The target is aminoglycoside N(6')-acetyltransferase type 1 from bacteria.

Target sequence: MTTIRPIAPTDRAEWLRMRLALWPGEADAHKPDIDLFFAGENALLEQIWVAEEGDGENLVGFIELALRPYAEGCEASPVPFIEGWYVDEAHRQRGVGAQLVAAAEHWAREAGYQEMGSDTESFNALSITAHQALGFEVVEEITCFRKAL

Starting antibody Fv, with heavy (HC) and light (LC) chains each numbered sequentially: VH: EVQLQESGPSLVKPSQTLSLTCSVTGDSLTRLAYSWIRKFPGNKLEYMGYISHNGDTYYHPSLKSRISITRDTSKNQYYLQLNSVTTEDTATYYCARFPLKYWGQGTSVTVSS VL: DIVLTQSPATLSVTPGDSVSLSCRASQSVNIYLHWYQQKSHESPRLLIKYTSTLESGIPSRFSGSGSGTDFTLSINSVETEDFGMYFCQQSYERPPTFGGGTKLEIK

In silico complex, binder last:
């Protein structure tokens, strides 16, 4: 049985594990963001929900919701925006992802918003399909440039 | 930390308009919804309505014909107007921000001749 | 409007007792049920959010449980500062509504 709830400080290690699965890289790149969130000092992340299996310590997914000042294709400013959305591979296709999005949507509606944004890489067909299954529409495609100085 | 403080008259006559101000520090009015909530004698709480990040409002259906919530973002204040008050509007009025963890201290308003 | 019915209306206890306060919703509110404490001359204080999640800074003797229509706030070993009013509140749909309250008082 999967329960959706707000993240708690005891979830720190599992949140880091899932973040690294979603965004591979150095653990040190994630830890400051996590530490700031639990300190109440993260400037971007507003709400984080976790999917809990069984009696509490086994997490199988998370969603991070921010208030972005702006997002392409959205009319609100600021706008609720899904910054991260992850379900462990073994638990996919069981509705956990939809439950996480439903919690984020409910929060956004309570806060007074009538839309929510998200993004994914243009090559990520699974993510695009999952978003569309939950009622998101593709509204913008962007090309990003970087110049080292 | 976000802080909210109500101000306004403590006594209003029947049929007049109740006007209250909430002064907000530590947060902008343009991010999340800000609410008015009242507690009647006898400890009954009623959610009256909110003003959202973009100025859109929501009002409790029972109050919709006589309530107005407005704001002044340059002063970081938002306001309650409740028209045509009766003694049944006697209550402690709170301002609050979503999520409803953040409350003002409340201001007591008596409607009496 | 979703009606929340709290019972008992008054609960008289001695410090050290463990107590449970009930909140029943007129229709399912899923997990969107929250608990507040209000002491005399103070504003409401959020204790439990989303049925069972303890708000930061709230003592662990407070806990919440339930789902759908039936919810419980539990206080393990009541302390003297715990006396006051307790309200449940739903945020499942608008308008948000509050229960009528339970007064926790010293016996």
């Amino acid at each position: 049985m999967t329960t959706i709830r707000p993240i708690a400080p005891t979830d720190r290690a599992e949140w880091l594990r899932m973040r690294l699965a979603l965004w591979p890289g150095e653990a040190d790149a994630h830890k400051p963001d996590i530490d700031l969130f639990f300190a109440g000092e993260n400037a971007l992340l507003e709400q984080i929900w976790v999917a809990e299996e069984g009696d509490g310590e086994n997490l199988v997914g998370f969603i991070e919701l921010a208030l972005r000042p702006y997002a392409e294709g959205c009319e609100a400013s600021p706008v609720p925006f899904i910054e991260g959305w992850y379900v462990d591979e073994a638990h996919r296709q069981r509705g956990v992802g939809a439950q996480l999005v439903a919690a984020a949507e409910h929060w956004a509606r309570e806060a007074g918003y009538q839309e929510m944004g998200s993004d994914t890489e243009s090559f990520n067909a699974l993510s695009i399909t999952a978003h569309q299954a939950l009622g998101f529409e593709v509204v913008e495609e962007i090309t990003c440039f970087r110049k080292a100085l | 930390e976000v802080q909210l403080q109500e101000s306004g008259p403590s006594l209003v006559k029947p049929s007049q308009t109740l006007s209250l101000t909430c002064s907000v520090t530590g947060d902008s009015l343009t991010r999340l919804a800000y609410s008015w909530i009242r507690k009647f004698p006898g400890n009954k709480l009623e959610y009256m309505g909110y003003i959202s990040h973009n100025g859109d409002t929501y009002y409790h259906p029972s109050l919709k014909s006589r309530i107005s919530i407005t704001r002044d973002t340059s002063k970081n204040q938002y306001y309650l107007q409740l028209n045509s008050v009766t003694t049944e509007d006697t209550a402690t009025y709170y301002c609050a921000r979503f999520p409803l963890k953040y409350w003002g201290q409340g201001t007591s308003v008596t409607v009496s001749s | 409007d979703i009606v929340l019915t709290q019972s008992p209306a008054t609960l008289s206890v001695t410090p050290g007792d463990s107590v449970s306060l009930s909140c029943r919703a007129s229709q399912s509110v899923n997990i969107y049920l929250h608990w507040y404490q209000q002491k005399s001359h103070e504003s409401p204080r959020l204790l439990i959010k989303y049925t069972s999640t303890l708000e930061s800074g709230i003592p662990s003797r407070f806990s919440g449980s339930g789902s759908g229509t039936d919810f419980t706030l539990s206080i393990n070993s009541v302390e003297t500062e715990d006396f006051g009013m307790y309200f449940c509140q739903q945020s499942y749909e608008r308008p948000p509504t509050f229960g009528g309250g339970t007064k926790l008082e010293i016996k």

All structures and outcomes described here are model predictions, and none is an experimental measurement.

The first candidate carries HC L32→I in CDR-H1. Swapped into the starting design, which is the initial baseline, this edit leaves predicted binding about the same. Leucine rests against target W107, and isoleucine keeps that contact while also reaching target A111. Either aliphatic side chain appears to suit this nonpolar part of the helix. The baseline keeps leucine.

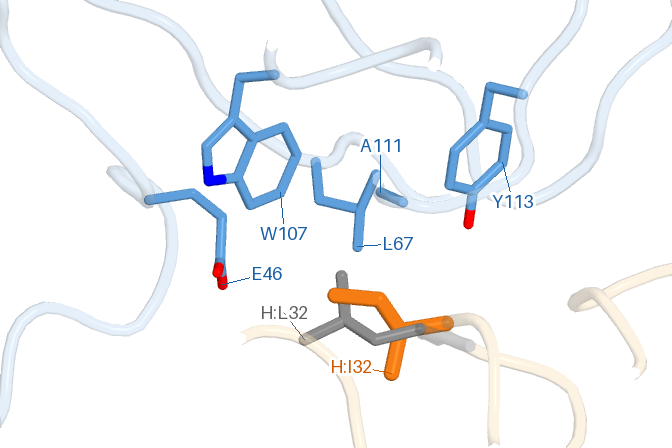
HC L32→I, with the old side chain in gray, the new one in orange, and target residues including W107 and A111 in blue. In every panel, a dashed line is a polar contact in that particular model; some don't hold up in repeat predictions, and the text doesn't count them.

For the candidate carrying LC I31→M in CDR-L1 and LC Y92→E in CDR-L3, predicted association is favored over the baseline. Isoleucine only grazes target strand residues I4 and W49, whereas the longer, flexible methionine settles against both. LC position 92 hydrogen bonds to target H106 through its backbone with either side chain. Closer packing by methionine is a plausible cause, although neither edit is tested alone. Both are carried forward.

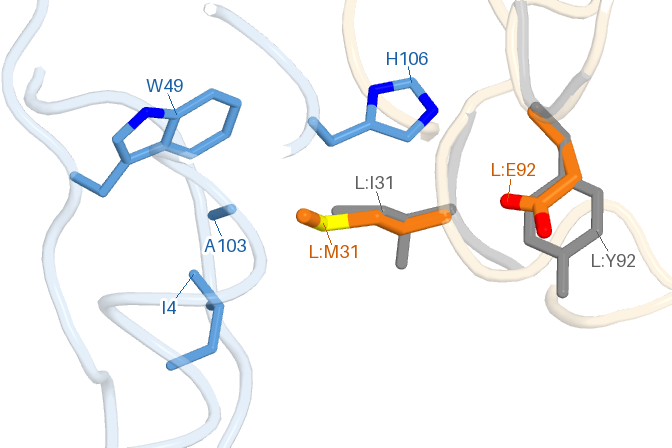
LC I31→M and LC Y92→E with target I4, W49, A103 and H106.

Once HC H53→F in CDR-H2 and LC T53→S in CDR-L2 are in the sequence, affinity is expected to be higher. Histidine contacts only target Y113, while phenylalanine extends to A76 and S77 as well. Serine preserves the contact that threonine makes with target P6. The broader nonpolar surface of phenylalanine may help, but the contributions cannot be separated. Both edits join the baseline.

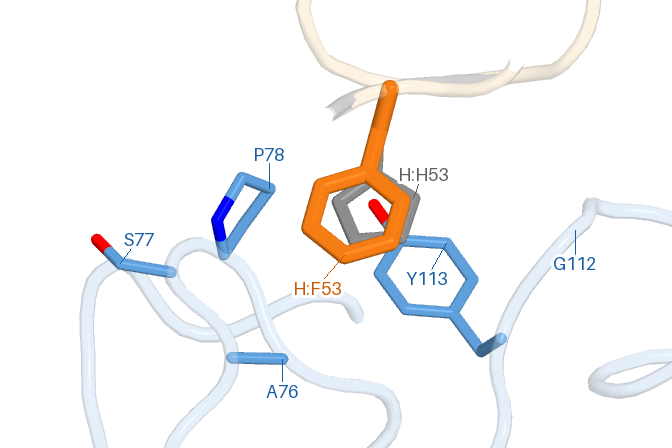
HC H53→F with target A76, S77 and Y113.

When introduced together, HC S52→V in CDR-H2 and LC S53→D impair modelled binding. Both positions keep their partners, target G112 and P6 respectively, so the contacts do not explain the loss. A carboxylate may be costly to desolvate beside proline, or valine may fit poorly against the target loop. The baseline is unchanged.

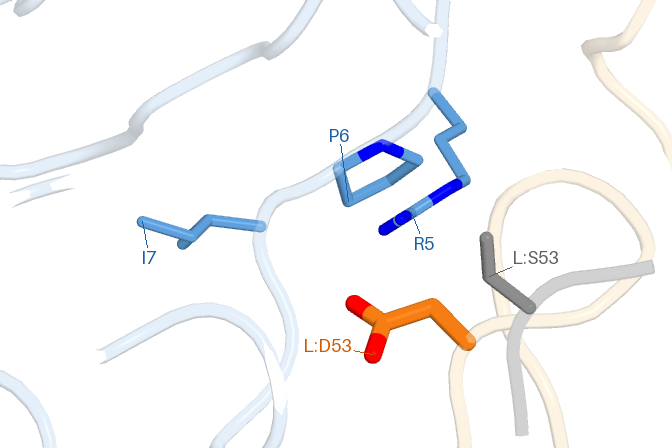
LC S53→D with target R5, P6 and I7.

Following HC F53→V and the CDR-L1 edit LC Y32→N, the target is predicted to be bound far worse than by the baseline. Valine retains target Y113 but no longer reaches A76 or S77. Asparagine replaces tyrosine's packing against target H106 with a hydrogen bond. Nearby, LC M31 loses target I4 and W49, and LC E92 loses its backbone bond to target H106. Removing both aromatic rings seems to loosen the interface beyond the edited sites, and neither edit is kept.

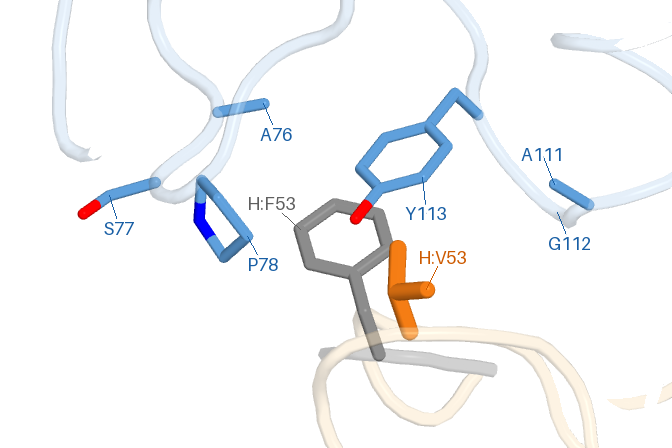
HC F53→V with target A76, S77, G112 and Y113.

The next candidate combines HC F98→P in CDR-H3 with LC S91→M in CDR-L3. Swapped into the baseline, the pair severely impairs computed binding. Phenylalanine lies against target helix residues W107, E110 and A111, whereas proline finds no lasting partner. Methionine keeps the backbone bond to target H106 and touches E110, but gives up serine's hydrogen bond to that carboxylate. HC F53 also loses target S77, and LC E92 its bond to target H106. A new contact between HC A33 and target A111 apparently cannot compensate, and the pair is dropped.

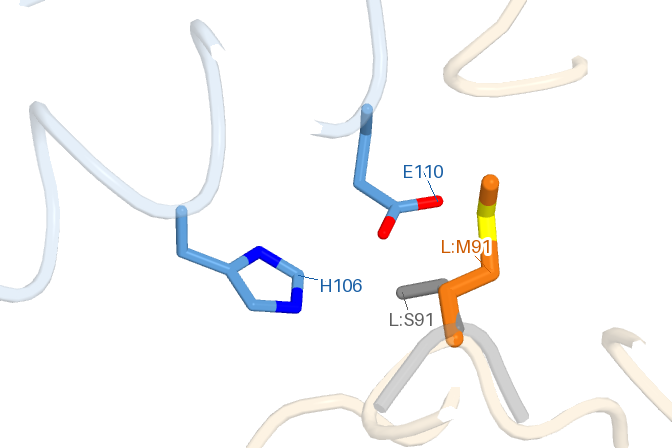
LC S91→M with target H106 and E110.

For the candidate carrying HC F98→R and LC S53→G, predicted association is strongly disfavored relative to the baseline. Arginine forms a salt bridge with target E110 and hydrogen bonds to its backbone, but abandons W107 and A111. Glycine scarcely reaches target P6. Other contacts shift: HC P99 gains target W107, for example, while LC M31 exchanges target W49 for A103. The charge pairing seems a poor return for the nonpolar packing lost at both sites. The baseline stands.

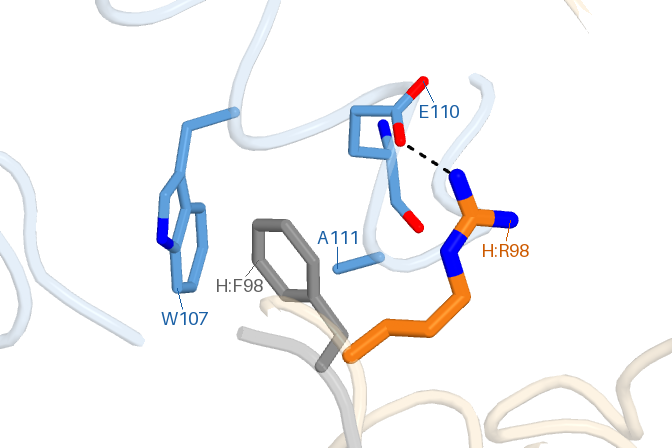
HC F98→R with target W107, E110 and A111.

Once LC M31→W is in the sequence, affinity is expected to be lower. Methionine spans target I4 and W49, while tryptophan contacts only I4. This isolated edit suggests that a slender, flexible side chain fits these strand residues better than a bulky, rigid ring. Methionine stays.

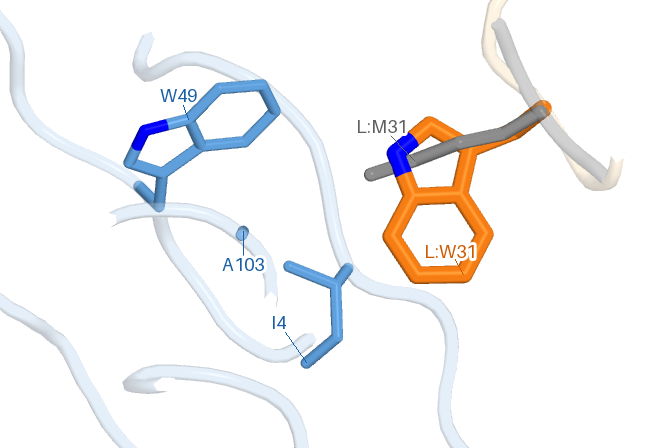
LC M31→W with target I4, W49 and A103.

When introduced into the baseline, HC R31→K in CDR-H1 and HC F98→R impair predicted binding. HC R31 forms a salt bridge with target E46, leans on L67 and bonds through its backbone to Y113. Lysine keeps only the backbone bond, despite carrying the same charge. HC R98 again engages target E110 at the expense of W107 and A111, here without a salt bridge, and LC E92 loses its bond to target H106. Either edit could be responsible, and neither is retained.

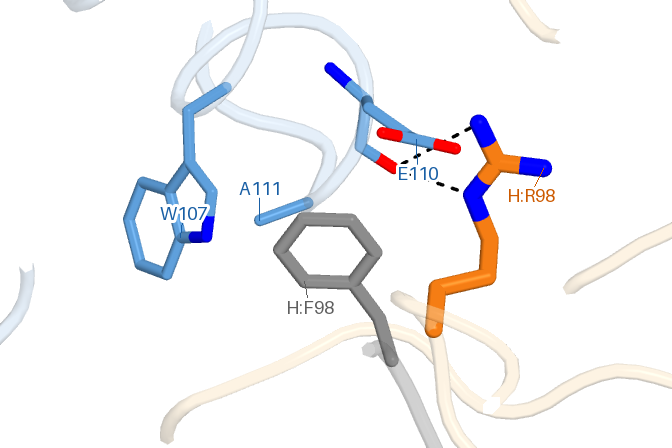
HC F98→R beside target W107, E110 and A111.

Following HC F98→Y, the target is modelled as bound worse than by the baseline. Tyrosine preserves the packing against target W107, E110 and A111 and adds a hydrogen bond to E110, so the contacts alone do not account for the result. Burying the hydroxyl may cost more than the new bond returns. Phenylalanine remains.

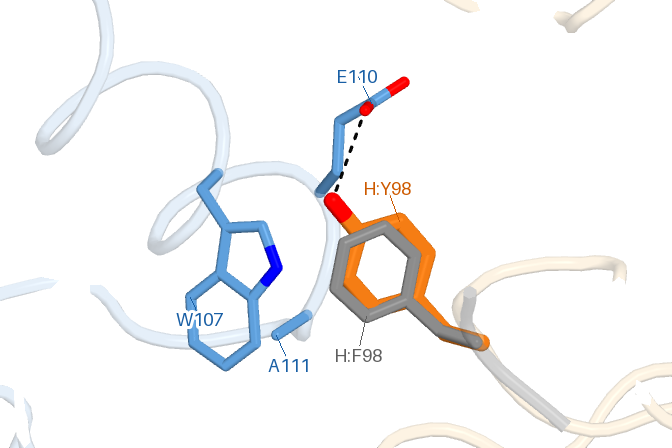
HC F98→Y with target W107, E110 and A111.

Swapped into the baseline, HC R31→Y and the CDR-L2 edit LC Y50→E greatly weaken predicted binding. HC Y31 keeps the backbone bond to target Y113 and meets P78, but forfeits the E46 salt bridge and the L67 contact. LC Y50 covers target P6 and W49, whereas glutamate touches P6 and only hydrogen bonds to W49. LC M31 also loses target W49, and LC E92 its bond to target H106. Breaking a charge pair while placing a charge on a nonpolar patch probably explains the drop. Both edits are discarded.

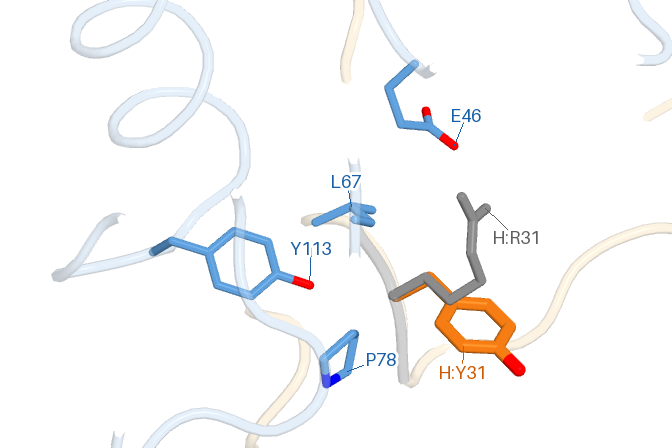
HC R31→Y with target E46, L67, P78 and Y113.

For the candidate carrying HC F53→R, computed association is heavily disfavored relative to the baseline. Arginine lies against target Y113 and hydrogen bonds to it, but gives up A76 and S77. Elsewhere, HC R31 loses target L67 and LC M31 gains target A103. A long, charged side chain appears poorly suited to this site, even with an added hydrogen bond. The edit is not kept.

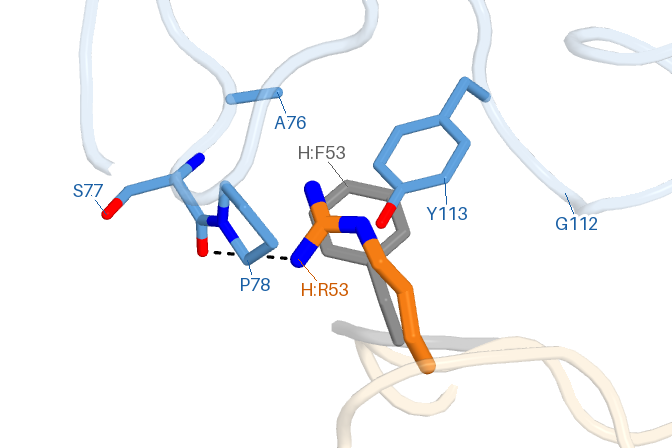
HC F53→R with target A76, S77 and Y113.

Once HC F53→P is in the sequence, affinity is expected to be higher. Proline also gives up target A76 and S77, but sits against both G112 and Y113. HC A33 gains packing against target A111, while HC R31 loses target L67. Contacts with target A76, S77 and L67 therefore seem dispensable. The compact ring may fit the target loop more closely, or hold CDR-H2 in a favorable shape. This candidate becomes the baseline.

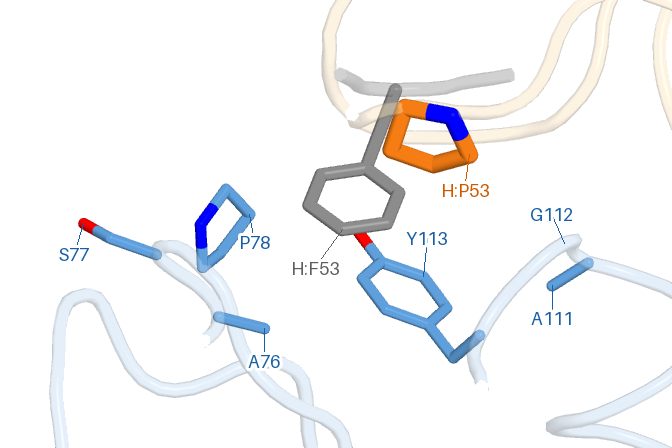
HC F53→P with target A76, S77, A111, G112 and Y113.

When introduced into this baseline, HC A33→G in CDR-H1 impairs predicted binding. The backbone-to-backbone hydrogen bond with target A111 survives, but packing against that residue disappears with the methyl group. HC S52 also loses its hydrogen bond to the backbone of target G112. Alanine probably both fills a small space and restrains the local backbone, and it is retained.

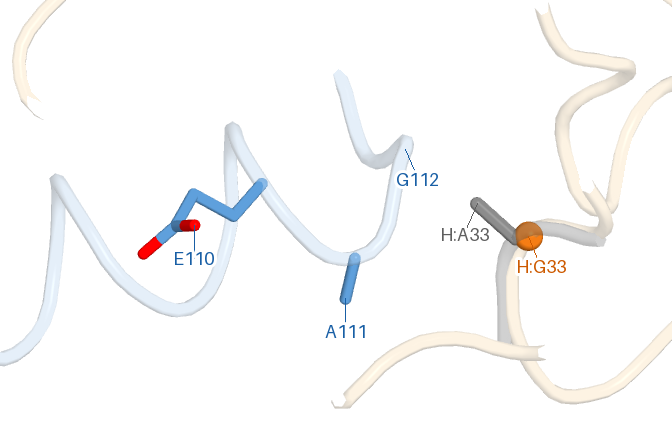
HC A33→G with target E110, A111 and G112.

Following HC R31→Y alone, the target is predicted to be bound worse than by the baseline. Tyrosine again keeps the backbone bond to target Y113 and trades the E46 salt bridge for contact with P78, while HC A33 loses its packing against target A111. Because arginine has no contact with target L67 in this baseline, the result points more directly to the value of the salt bridge. Arginine stays.

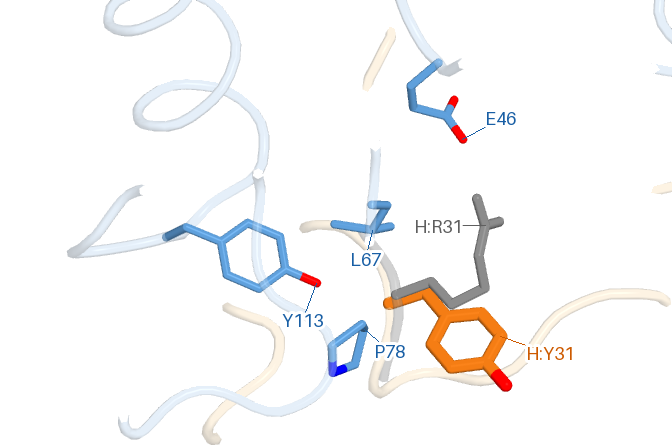
HC R31→Y beside target E46, P78 and Y113.

The best design overall carries HC H53→P, LC I31→M, LC T53→S and LC Y92→E relative to the start. It is predicted to bind far better than the starting design, and its interface is modelled with confidence.

Final sequence: VH: EVQLQESGPSLVKPSQTLSLTCSVTGDSLTRLAYSWIRKFPGNKLEYMGYISPNGDTYYHPSLKSRISITRDTSKNQYYLQLNSVTTEDTATYYCARFPLKYWGQGTSVTVSS VL: DIVLTQSPATLSVTPGDSVSLSCRASQSVNMYLHWYQQKSHESPRLLIKYTSSLESGIPSRFSGSGSGTDFTLSINSVETEDFGMYFCQQSEERPPTFGGGTKLEIK

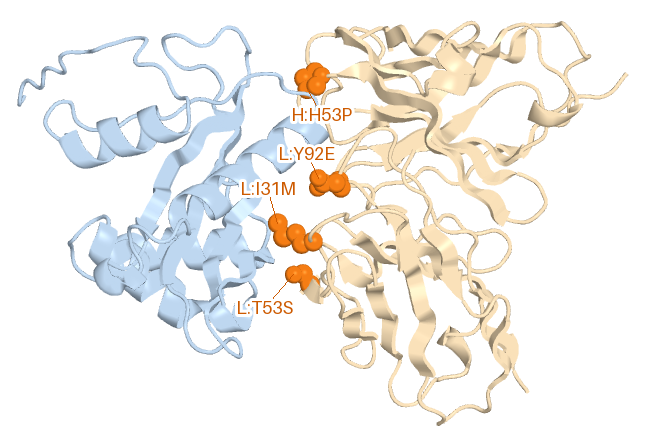
The final complex, with the target in pale blue, the binder in pale orange and side chains that differ from the start as orange spheres.

The predictions favor a binder that combines close nonpolar packing with a few well-placed polar groups. On the target helix, they favor phenylalanine at HC 98 against W107, E110 and A111, alanine at HC 33 against A111, and leucine or isoleucine at HC 32 against W107. At target loop residues G112 and Y113, proline is the best residue tried at HC 53, flanked by hydrogen bonds from HC S52 to target G112 and from HC N54 to target Q114. On the target strands, arginine at HC 31 pairs with E46, and flexible methionine at LC 31 spans I4 and W49.

Evidence from paired edits alone also favors keeping LC Y32 against target H106, LC Y50 against target P6 and W49, and small hydroxyl side chains at LC 91 and LC 53, facing target E110 and P6 respectively.

The predictions disfavor arginine at HC 53, tryptophan at LC 31, glycine at HC 33, loss of the salt bridge to target E46 and every replacement tried for HC F98. More generally, they disfavor trading nonpolar packing for charged or polar groups, even where these form new hydrogen bonds.